A helical leucine, flanked in sequence by an arginine and a glutamine, marks the binding site on the target, a response regulator transcription factor from Streptomyces. The binder is a 94-residue miniprotein. All structures here are models, and every effect on binding comes from a computed assessment of the interface rather than from an experiment.

Target sequence: MRAGGSKTEQRDSLDGASPPGLKMLTEREREVLLLLADGPDNRTLARDLGIAERTVRAHLASINHKLGVQSRLQAGLLAVRHRMELSPE

Starting binder: MSEEEYFLSRGYLRVEFIVPNSEDGDHLQRVALRAARKFNLGEGLSAREENGHTYIRVYLKPEELEELLRFLEKRGIKLAKREGNNLTFDFRRQ

Here is the predicted structure of the unmutated complex.
């Protein structure tokens, strides 16, 4: 925790504050969500994933639903905030 | 101590981005997201939505302000307002 808490004793208990929907994402949806943190446009995202843009939109809709958010921006901000959980390495 | 009091007591600047939600994934939303990621503000990062806009709050080390200004100005976004340690970047005004 950057500057917000000088005493981080049990990392697992503190890291457990993530949205519950984050654990419900498929592997593919987690990959998409992690890429959203880099701020790609849909063409770039589709190319990097090797899929059609319409398939990207379908993944984003599912991610938004599972995370309880309304927009790609909100989903991406969650990805930034929870980047360590999404990408353990 | 509140999160804001904590960051401000350590000399951080409170920075707010006001980002329109008119088109999902548009350029302005992508710039806001890249800024939030680039300046590694995840722990101090929060967002709220009001009247079709997303208000993103980050806490910024003062030595990073010049770099943030350049990053955003290169992308067409200027500092809209500064009130002491509170800075606002209004992505709606281009």
């Amino acid at each position: 925790m950057r500057a917000g808490g000088s005493k981080t004793e049990q990392r697992d208990s503190l890291d457990g504050a993530s949205p519950p929907g984050l654990k419900m994402l498929t592997e593919r949806e987690r990959e998409v969500l992690l890429l959203l943190a880099d701020g790609p446009d849909n063409r770039t995202l589709a190319r990097d994933l090797g899929i059609a843009e319409r398939t990207v939109r379908a993944h984003l809709a599912s991610i938004n639903h599972k995370l309880g958010v309304q927009s790609r921006l909100q989903a991406g901000l969650l990805a930034v905030r929870h980047r360590m959980e999404l990408s353990p390495e | 101590m509140s999160e804001e009091e904590y960051f401000l007591s350590r000399g951080y600047l409170r920075v707010e981005f006001i980002v329109p939600n008119s088109e999902d994934g548009d350029h302005l939303q992508r710039v806001a997201l890249r800024a939030a990621r680039k300046f590694n503000l995840g722990e101090g990062l929060s967002a709220r939505e009001e009247n079709g806009h997303t208000y993103i709050r980050v806490y910024l080390k003062p030595e990073e302000l010049e770099e943030l200004l350049r990053f955003l100005e290169k992308r067409g976004i200027k500092l809209a307002k500064r009130e002491g340690n509170n800075l606002t970047f209004d992505f709606r005004r281009q």

That leucine, target Leu73, is initially contacted by binder Val19, Gln29 and Thr54, while binder Leu33, Leu45 and Ile56 meet nearby target Leu77. Each variant is built on and compared with the current lead, the best design so far. Changes always refer to the binder.

Arg34Met replaces an arginine on the second helix that hydrogen-bonds to the backbone of target Asp38 and Gly39. The change is predicted to be beneficial and is carried forward. Met34 makes no stable contact, but the binder repositions, and its Glu23 and Asp24 form backbone hydrogen bonds with target Asn42. The gain may arise from this new placement.

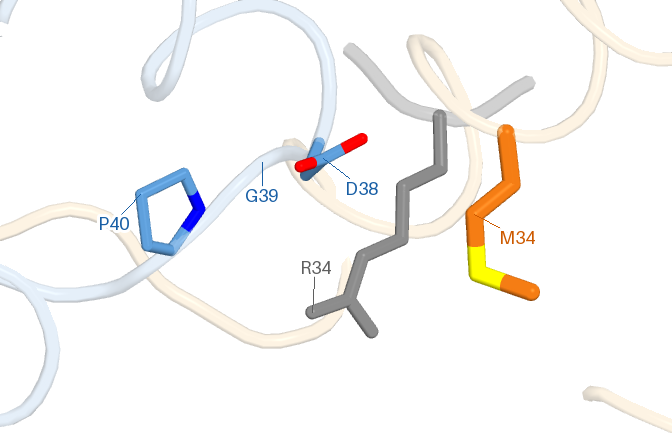
Arg34Met near target Asp38, Gly39 and Pro40, with the old side chain in gray, the new one in orange and target residues in blue. Each close-up shows one of several predicted models, with close polar atoms joined by dashes; the discussion ignores those that don't recur across predictions.

Leu33Met/Ala47Val alters a helix residue lying against target Ala37, Leu73, Gly76 and Leu77, and a strand residue that grazes Gln74 and Leu77. Predicted binding is weaker. Met33 additionally reaches target Gly39 and Val47 contacts Leu14, Gln74 and Leu77, so the extra bulk may displace the binder more than it improves the fit.

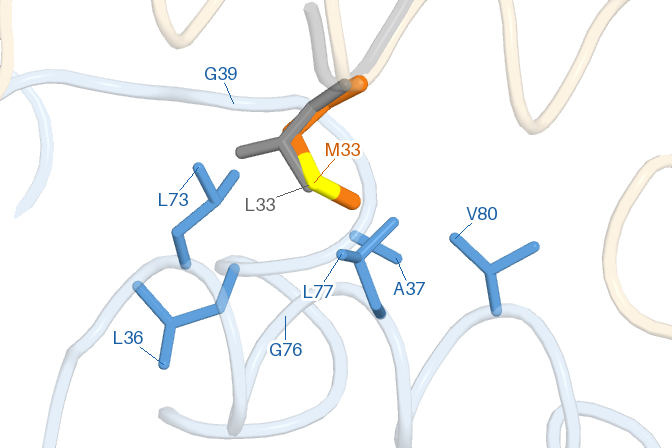
Leu33Met with target Ala37, Gly39, Leu73, Gly76 and Leu77.

In Asp24His/Arg30Asn, the original loop aspartate hydrogen-bonds to target Asn42 and Arg72, and the arginine rests on Gly39. The variant scores far below the current lead. Asn30 still meets Gly39, but His24 loses contact and the hydrogen bonds of binder Glu23 disappear, suggesting that release of this loop is costly.

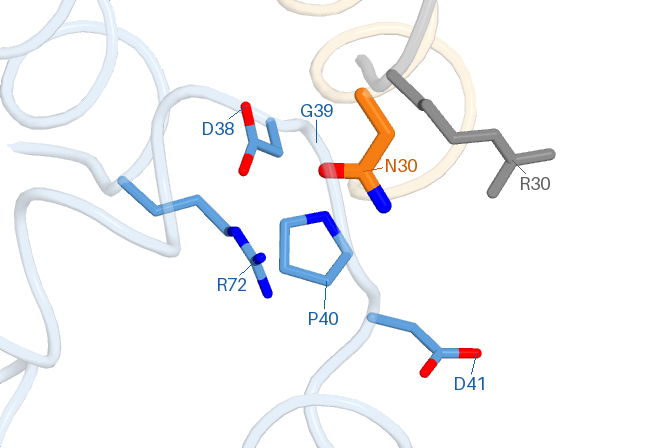
Arg30Asn with target Gly39, Pro40, Asp41 and Arg72.

Thr54Val/Ile56Leu changes two residues of the third strand that contact target Leu73 and Leu77, respectively. The pair is predicted to be neutral and is not kept. Both contacts persist, as expected when similarly sized side chains face leucines.

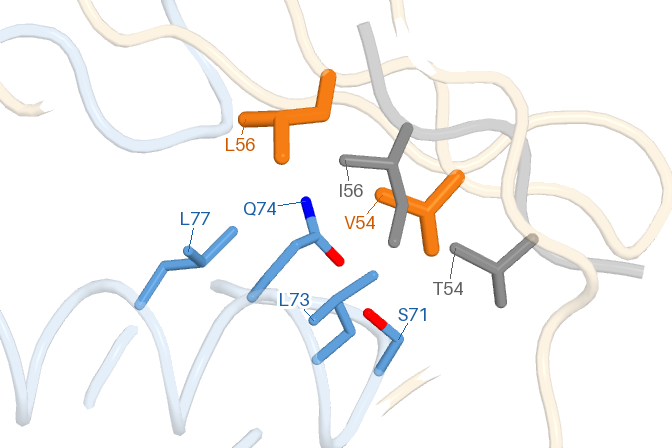
Thr54Val/Ile56Leu with target Leu73, Gln74 and Leu77.

Met34Arg/Ala36Leu reverts the noncontacting methionine and enlarges a helix alanine at the edge of target Leu77 and Val80. This is a better predicted binder and becomes the current lead. Arg34 again bonds to the Gly39 backbone, and Leu36 packs against target Val80. In the shifted complex, binder Glu3 pairs with target Arg81 and Asp24 contacts Ser71 and Arg72. Only Ala36Leu now separates the design from the start, so added hydrophobic contact plausibly explains its advantage over that sequence.

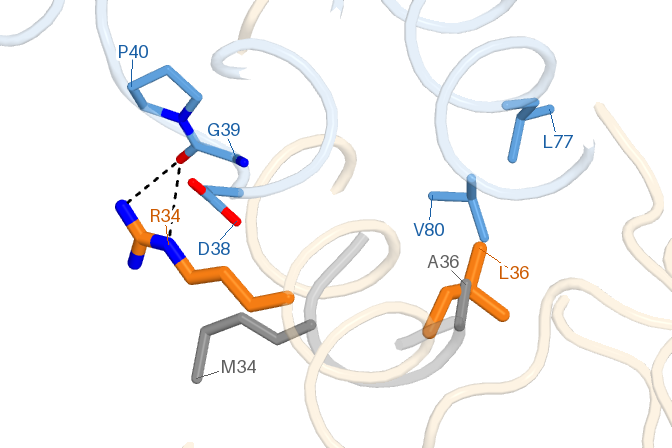
Met34Arg/Ala36Leu with target Asp38, Gly39, Leu77 and Val80.

Glu3Trp/Asp24Glu/Arg34His replaces the polar partners of target Arg81, Arg72 and Gly39, respectively. Predicted binding is much weaker. Trp3 cannot form a salt bridge, Glu24 loses contact, and His34 bonds to the Asp38 backbone instead. Binder Leu36 and Leu45 also leave target Val80, and no single change can be assigned the loss.

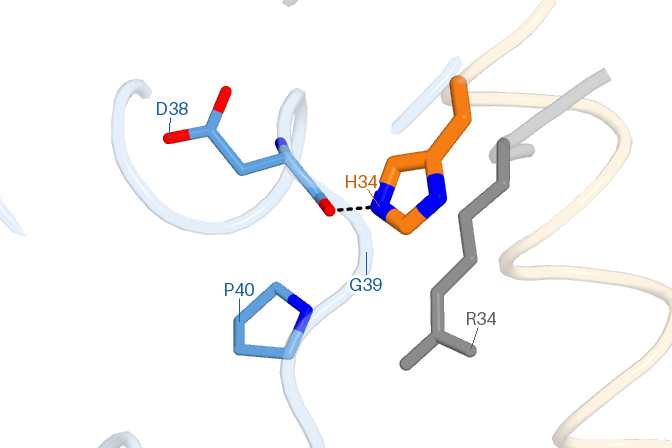
Arg34His with target Asp38, Gly39 and Pro40.

Ala47Thr modifies a second-strand residue that now packs on target Leu14 and shares a backbone hydrogen bond with it. The change is predicted to be strongly deleterious. Thr47 bonds to target Asp12 and Gln74, but the binder moves, breaking the Glu3 salt bridge and the Asp24 hydrogen bond. A side chain branched close to the backbone may be hard to accommodate here.

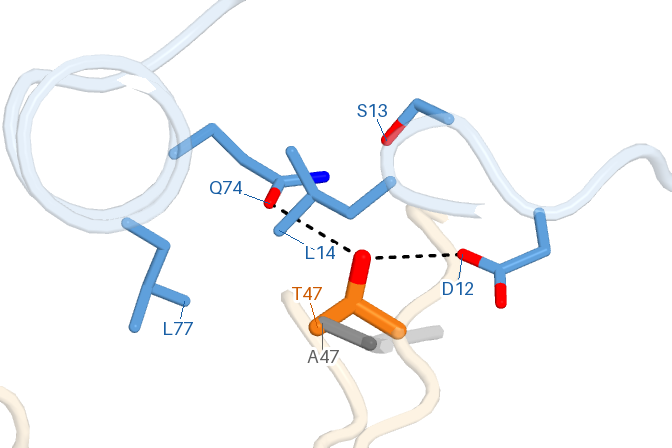
Ala47Thr with target Asp12, Leu14, Gln74 and Leu77.

Glu43Arg reverses the charge of a loop residue in marginal contact with target Arg81. It scores below the current lead. Arg43 finds no partner, and binder Gly42 loses its backbone hydrogen bond to Arg81, possibly through repulsion between the arginines.

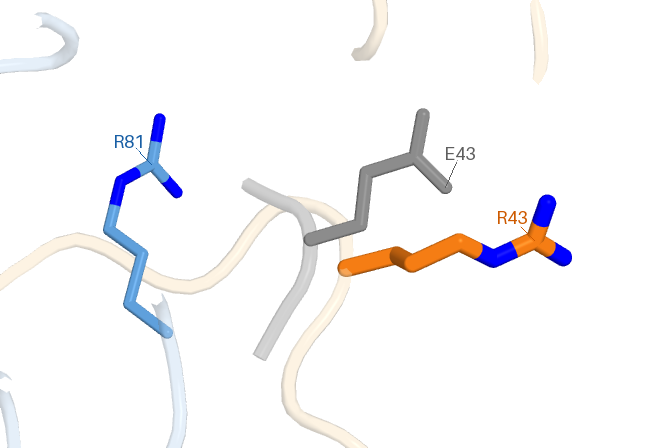
Glu43Arg with target Arg81.

Ala47Ser adds a hydroxyl to the alanine that lies against target Leu14. Predicted binding is essentially unchanged, and alanine is retained. Ser47 loses the Leu14 contacts and only brushes target Leu77. Its tolerance suggests that threonine's difficulty is shape rather than polarity.

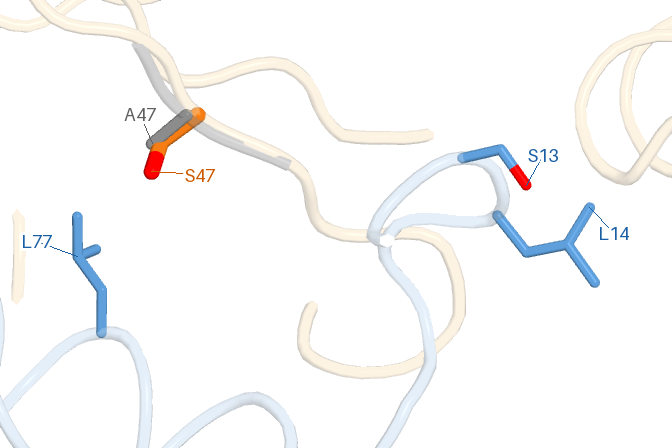
Ala47Ser with target Ser13, Leu14 and Leu77.

Met1Pro/Asp24Ala/Gly44Ser changes the noncontacting first residue, the aspartate against target Ser71 and Arg72, and a loop glycine skirting Arg81. The result is a poorer predicted binder. Pro1 and Ser44 add no contacts, Ala24 disengages, and the Glu3 salt bridge is lost. Fewer polar interactions may account for the decline.

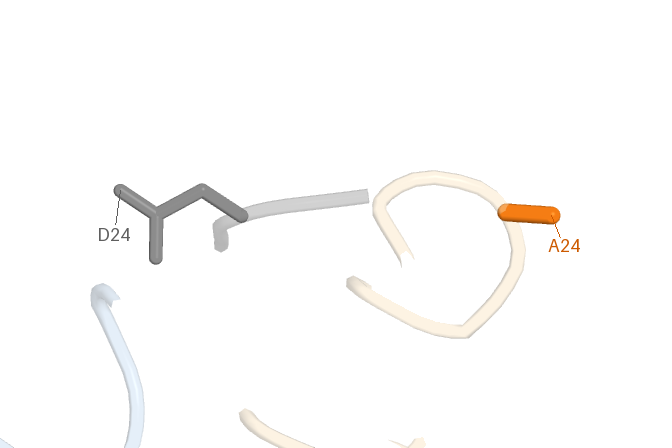
Asp24Ala, with the old binder laid onto the new pose and no target residue close enough to draw.

Asp26Glu/Gly42Ser combines a helix position without a stable contact and a loop glycine whose backbone bonds to target Arg81. The combination is predicted to be strongly deleterious. Ser42 keeps that bond and Glu26 remains unengaged, but the binder shifts and loses the Glu3 salt bridge and the Asp24 hydrogen bond. Removing a glycine may also strain the loop.

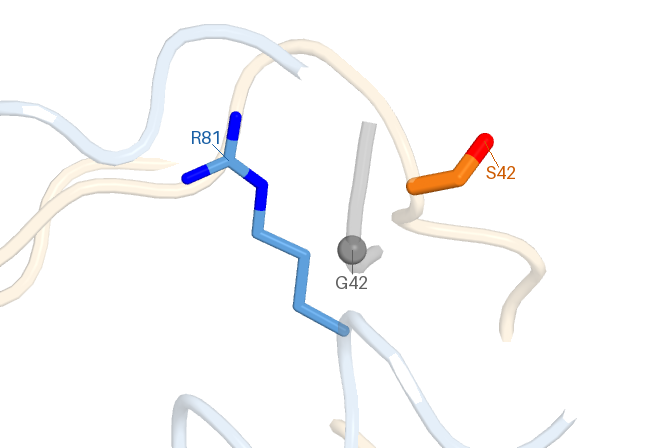
Gly42Ser near target Arg81, with the old binder laid onto the new pose.

Asp26Glu/Ala47Thr alters the same aspartate and the alanine on target Leu14. Predicted binding is weaker. Thr47 contacts only target Leu77, and binder Asp24 leaves Ser71 and Arg72. The penalty is smaller than for Ala47Thr alone, which the contacts do not explain.

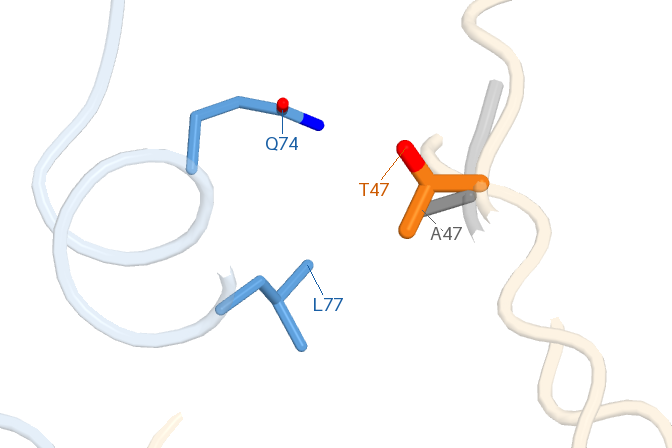
Ala47Thr near target Gln74 and Leu77, with the old binder laid onto the new pose.

Leu8Arg/Gly25Ala/Asn85Lys changes two noncontacting residues and a loop glycine that grazes target Arg72. This variant scores below the current lead. None of the new side chains engages the target, and binder Asp24 again detaches, perhaps because the adjacent alanine restricts the loop.

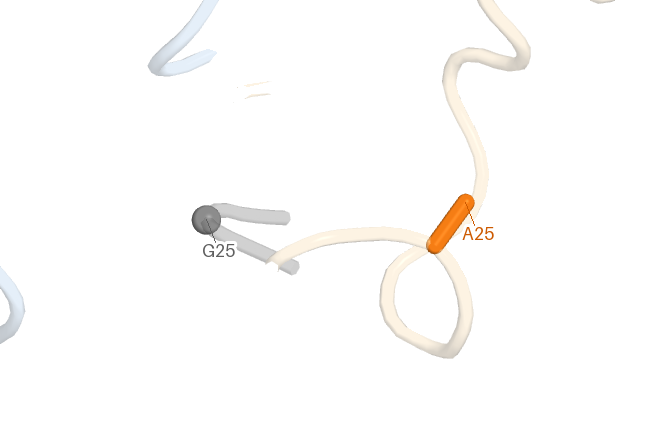
Gly25Ala, with the old binder laid onto the new pose and no target residue close enough to draw.

Asp26Glu alone lengthens the noncontacting aspartate by one methylene. It is predicted to be deleterious. Glu26 gains no partner while binder Asp24 loses Ser71 and Arg72, suggesting an indirect effect on the neighboring loop.

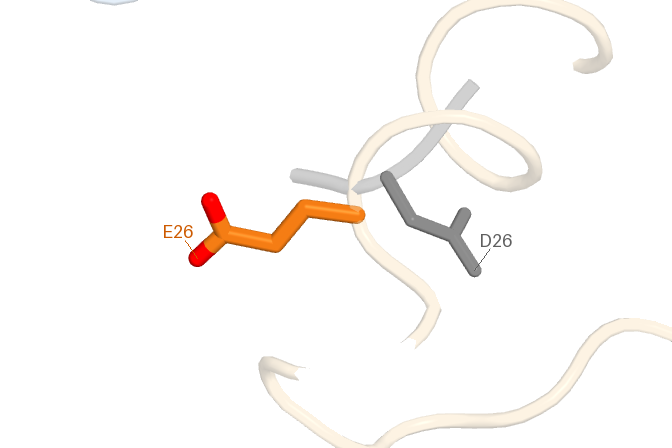
Asp26Glu, with no target residue close enough to draw.

Phe17Met/Asp26Glu adds a change at a first-strand residue that also lacks target contact. Predicted binding is again weaker. Met17 contacts no target residue, Glu26 only brushes Arg72, and binder Asp24 detaches. Asp26Glu could account for this by itself.

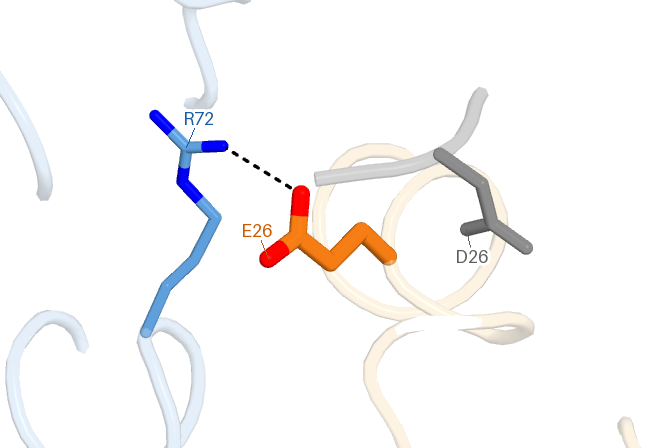
Asp26Glu with target Arg72.

Asp24Ala/Glu43Pro removes the acid against target Ser71 and Arg72 and the acid near Arg81. The variant is a poorer predicted binder. Neither replacement contacts the target, and losing negative charge beside its arginines is a plausible cause.

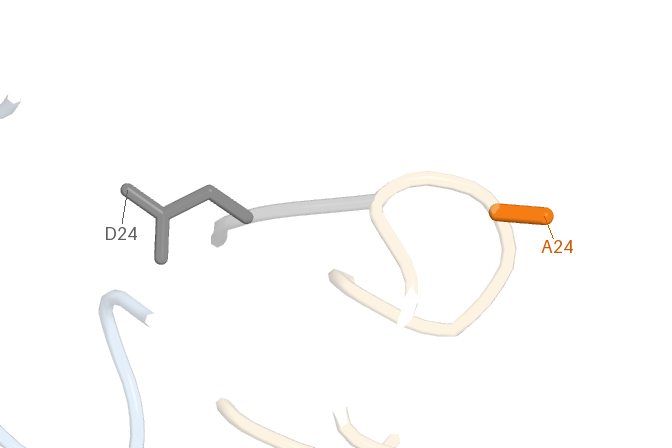
Asp24Ala, with the old binder laid onto the new pose and no target residue close enough to draw.

Arg37Ala/Glu49Val/Ile56Val replaces a helix arginine that pairs with target Asp38 but lies close to Arg83, a strand glutamate bonded to Gln74, and the isoleucine on Leu77. The variant scores above the current lead and takes its place. Binder Ala37 has little contact, Val56 retains Leu77, and Val49 packs on target Asp12 and Gln74 while forming a backbone hydrogen bond with Asp12. The binder shifts, giving up its Glu3 salt bridge and Asp24 hydrogen bond, while its Asn21 engages target Ser71 and Asp26 pairs with Arg72. Relief of repulsion near target Arg83 and Asp12 may contribute, although no change is isolated.

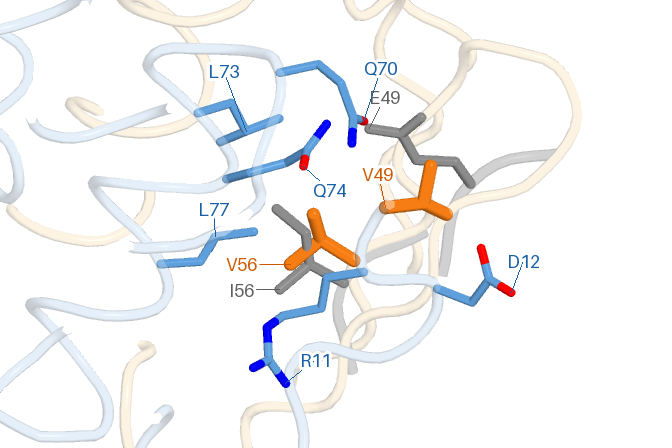
Glu49Val/Ile56Val with target Asp12, Gln74 and Leu77.

Asp26Glu/Gln29Leu/Leu45Ala alters the new partner of target Arg72, a helix glutamine bonded to the Arg72 and Leu73 backbone, and a loop leucine covering Leu77, Val80 and Arg81. Predicted binding is far weaker. The complex cannot be modelled reliably, so new contacts are unknown. Leucine cannot supply glutamine's side-chain hydrogen bonds and alanine covers less hydrophobic surface, so several losses may combine.

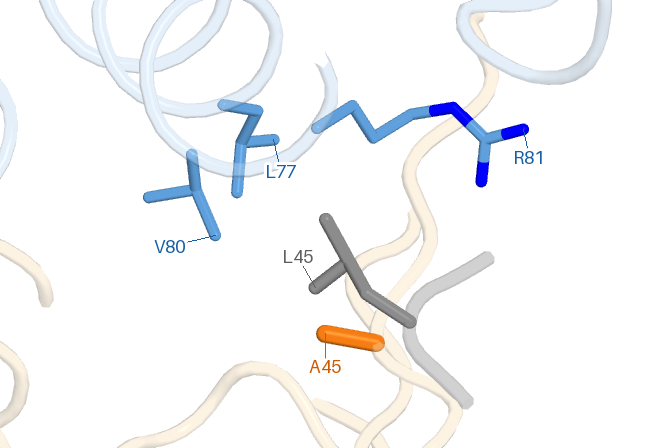
Leu45Ala near target Leu77, Val80 and Arg81, with the variant laid onto the earlier design's pose.

Val49Gln/Ala80Ser changes the valine against target Asp12 and Gln74 and a noncontacting alanine on the fourth strand. The pair is predicted to be neutral and is not adopted. Gln49 keeps the backbone bond to Asp12 and adds hydrogen bonds to target Arg11, Gln70 and Gln74, while Ser80 makes no contact. Binder Asn21 loses its bond to Ser71, which may offset these gains.

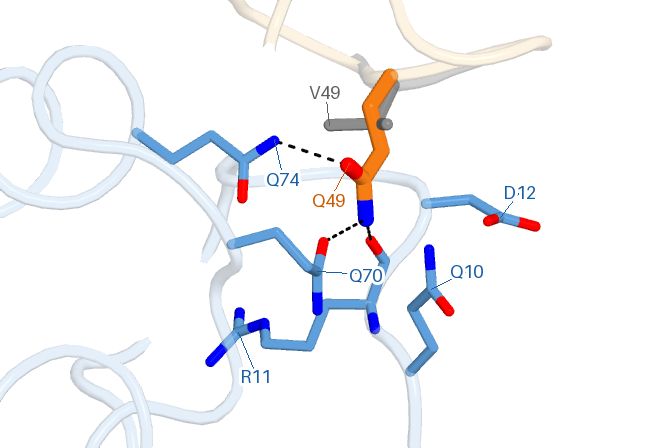
Val49Gln with target Arg11, Asp12, Gln70 and Gln74.

The best design carries Ala36Leu/Arg37Ala/Glu49Val/Ile56Val relative to the start. Its predicted binding is far stronger, and its interface is modelled with confidence.

Final binder: MSEEEYFLSRGYLRVEFIVPNSEDGDHLQRVALRALAKFNLGEGLSARVENGHTYVRVYLKPEELEELLRFLEKRGIKLAKREGNNLTFDFRRQ

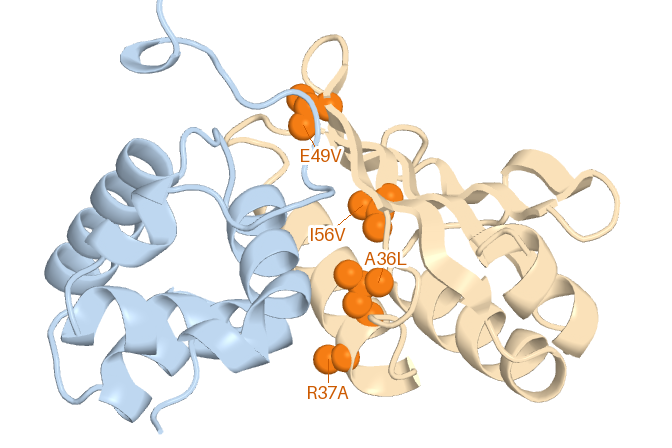
The final complex, with the target in pale blue, the binder in pale orange and side chains that differ from the start as orange spheres.

The predictions favor hydrophobic coverage of target Leu73, Gly76, Leu77 and Val80, supplied by binder Val19, Leu33, Leu45, Thr54 and Val56, with room for conservative exchanges at positions 54 and 56. Leucine is favored over alanine at position 36, although its Val80 contact is not among those of the final model. Around this core, binder Gln29 bonds to the target backbone, Asn21 to Ser71 and Gln74, and Asp26 pairs with Arg72. The second strand forms backbone bonds with target Asp12 and Leu14. It is best served by a small, unbranched residue at position 47 and an uncharged valine or glutamine at 49, with alanine at helix position 37 accompanying the latter choice.

The predictions disfavor threonine at binder position 47, glutamate at 26, and arginine at 43 beside target Arg81. Variants replacing Asp24, Gly25 or Gly42, or Gln29 and Leu45 together, also score lower, though always alongside other changes. Additional local contacts do not ensure stronger predicted binding when they move the binder away from its other partners.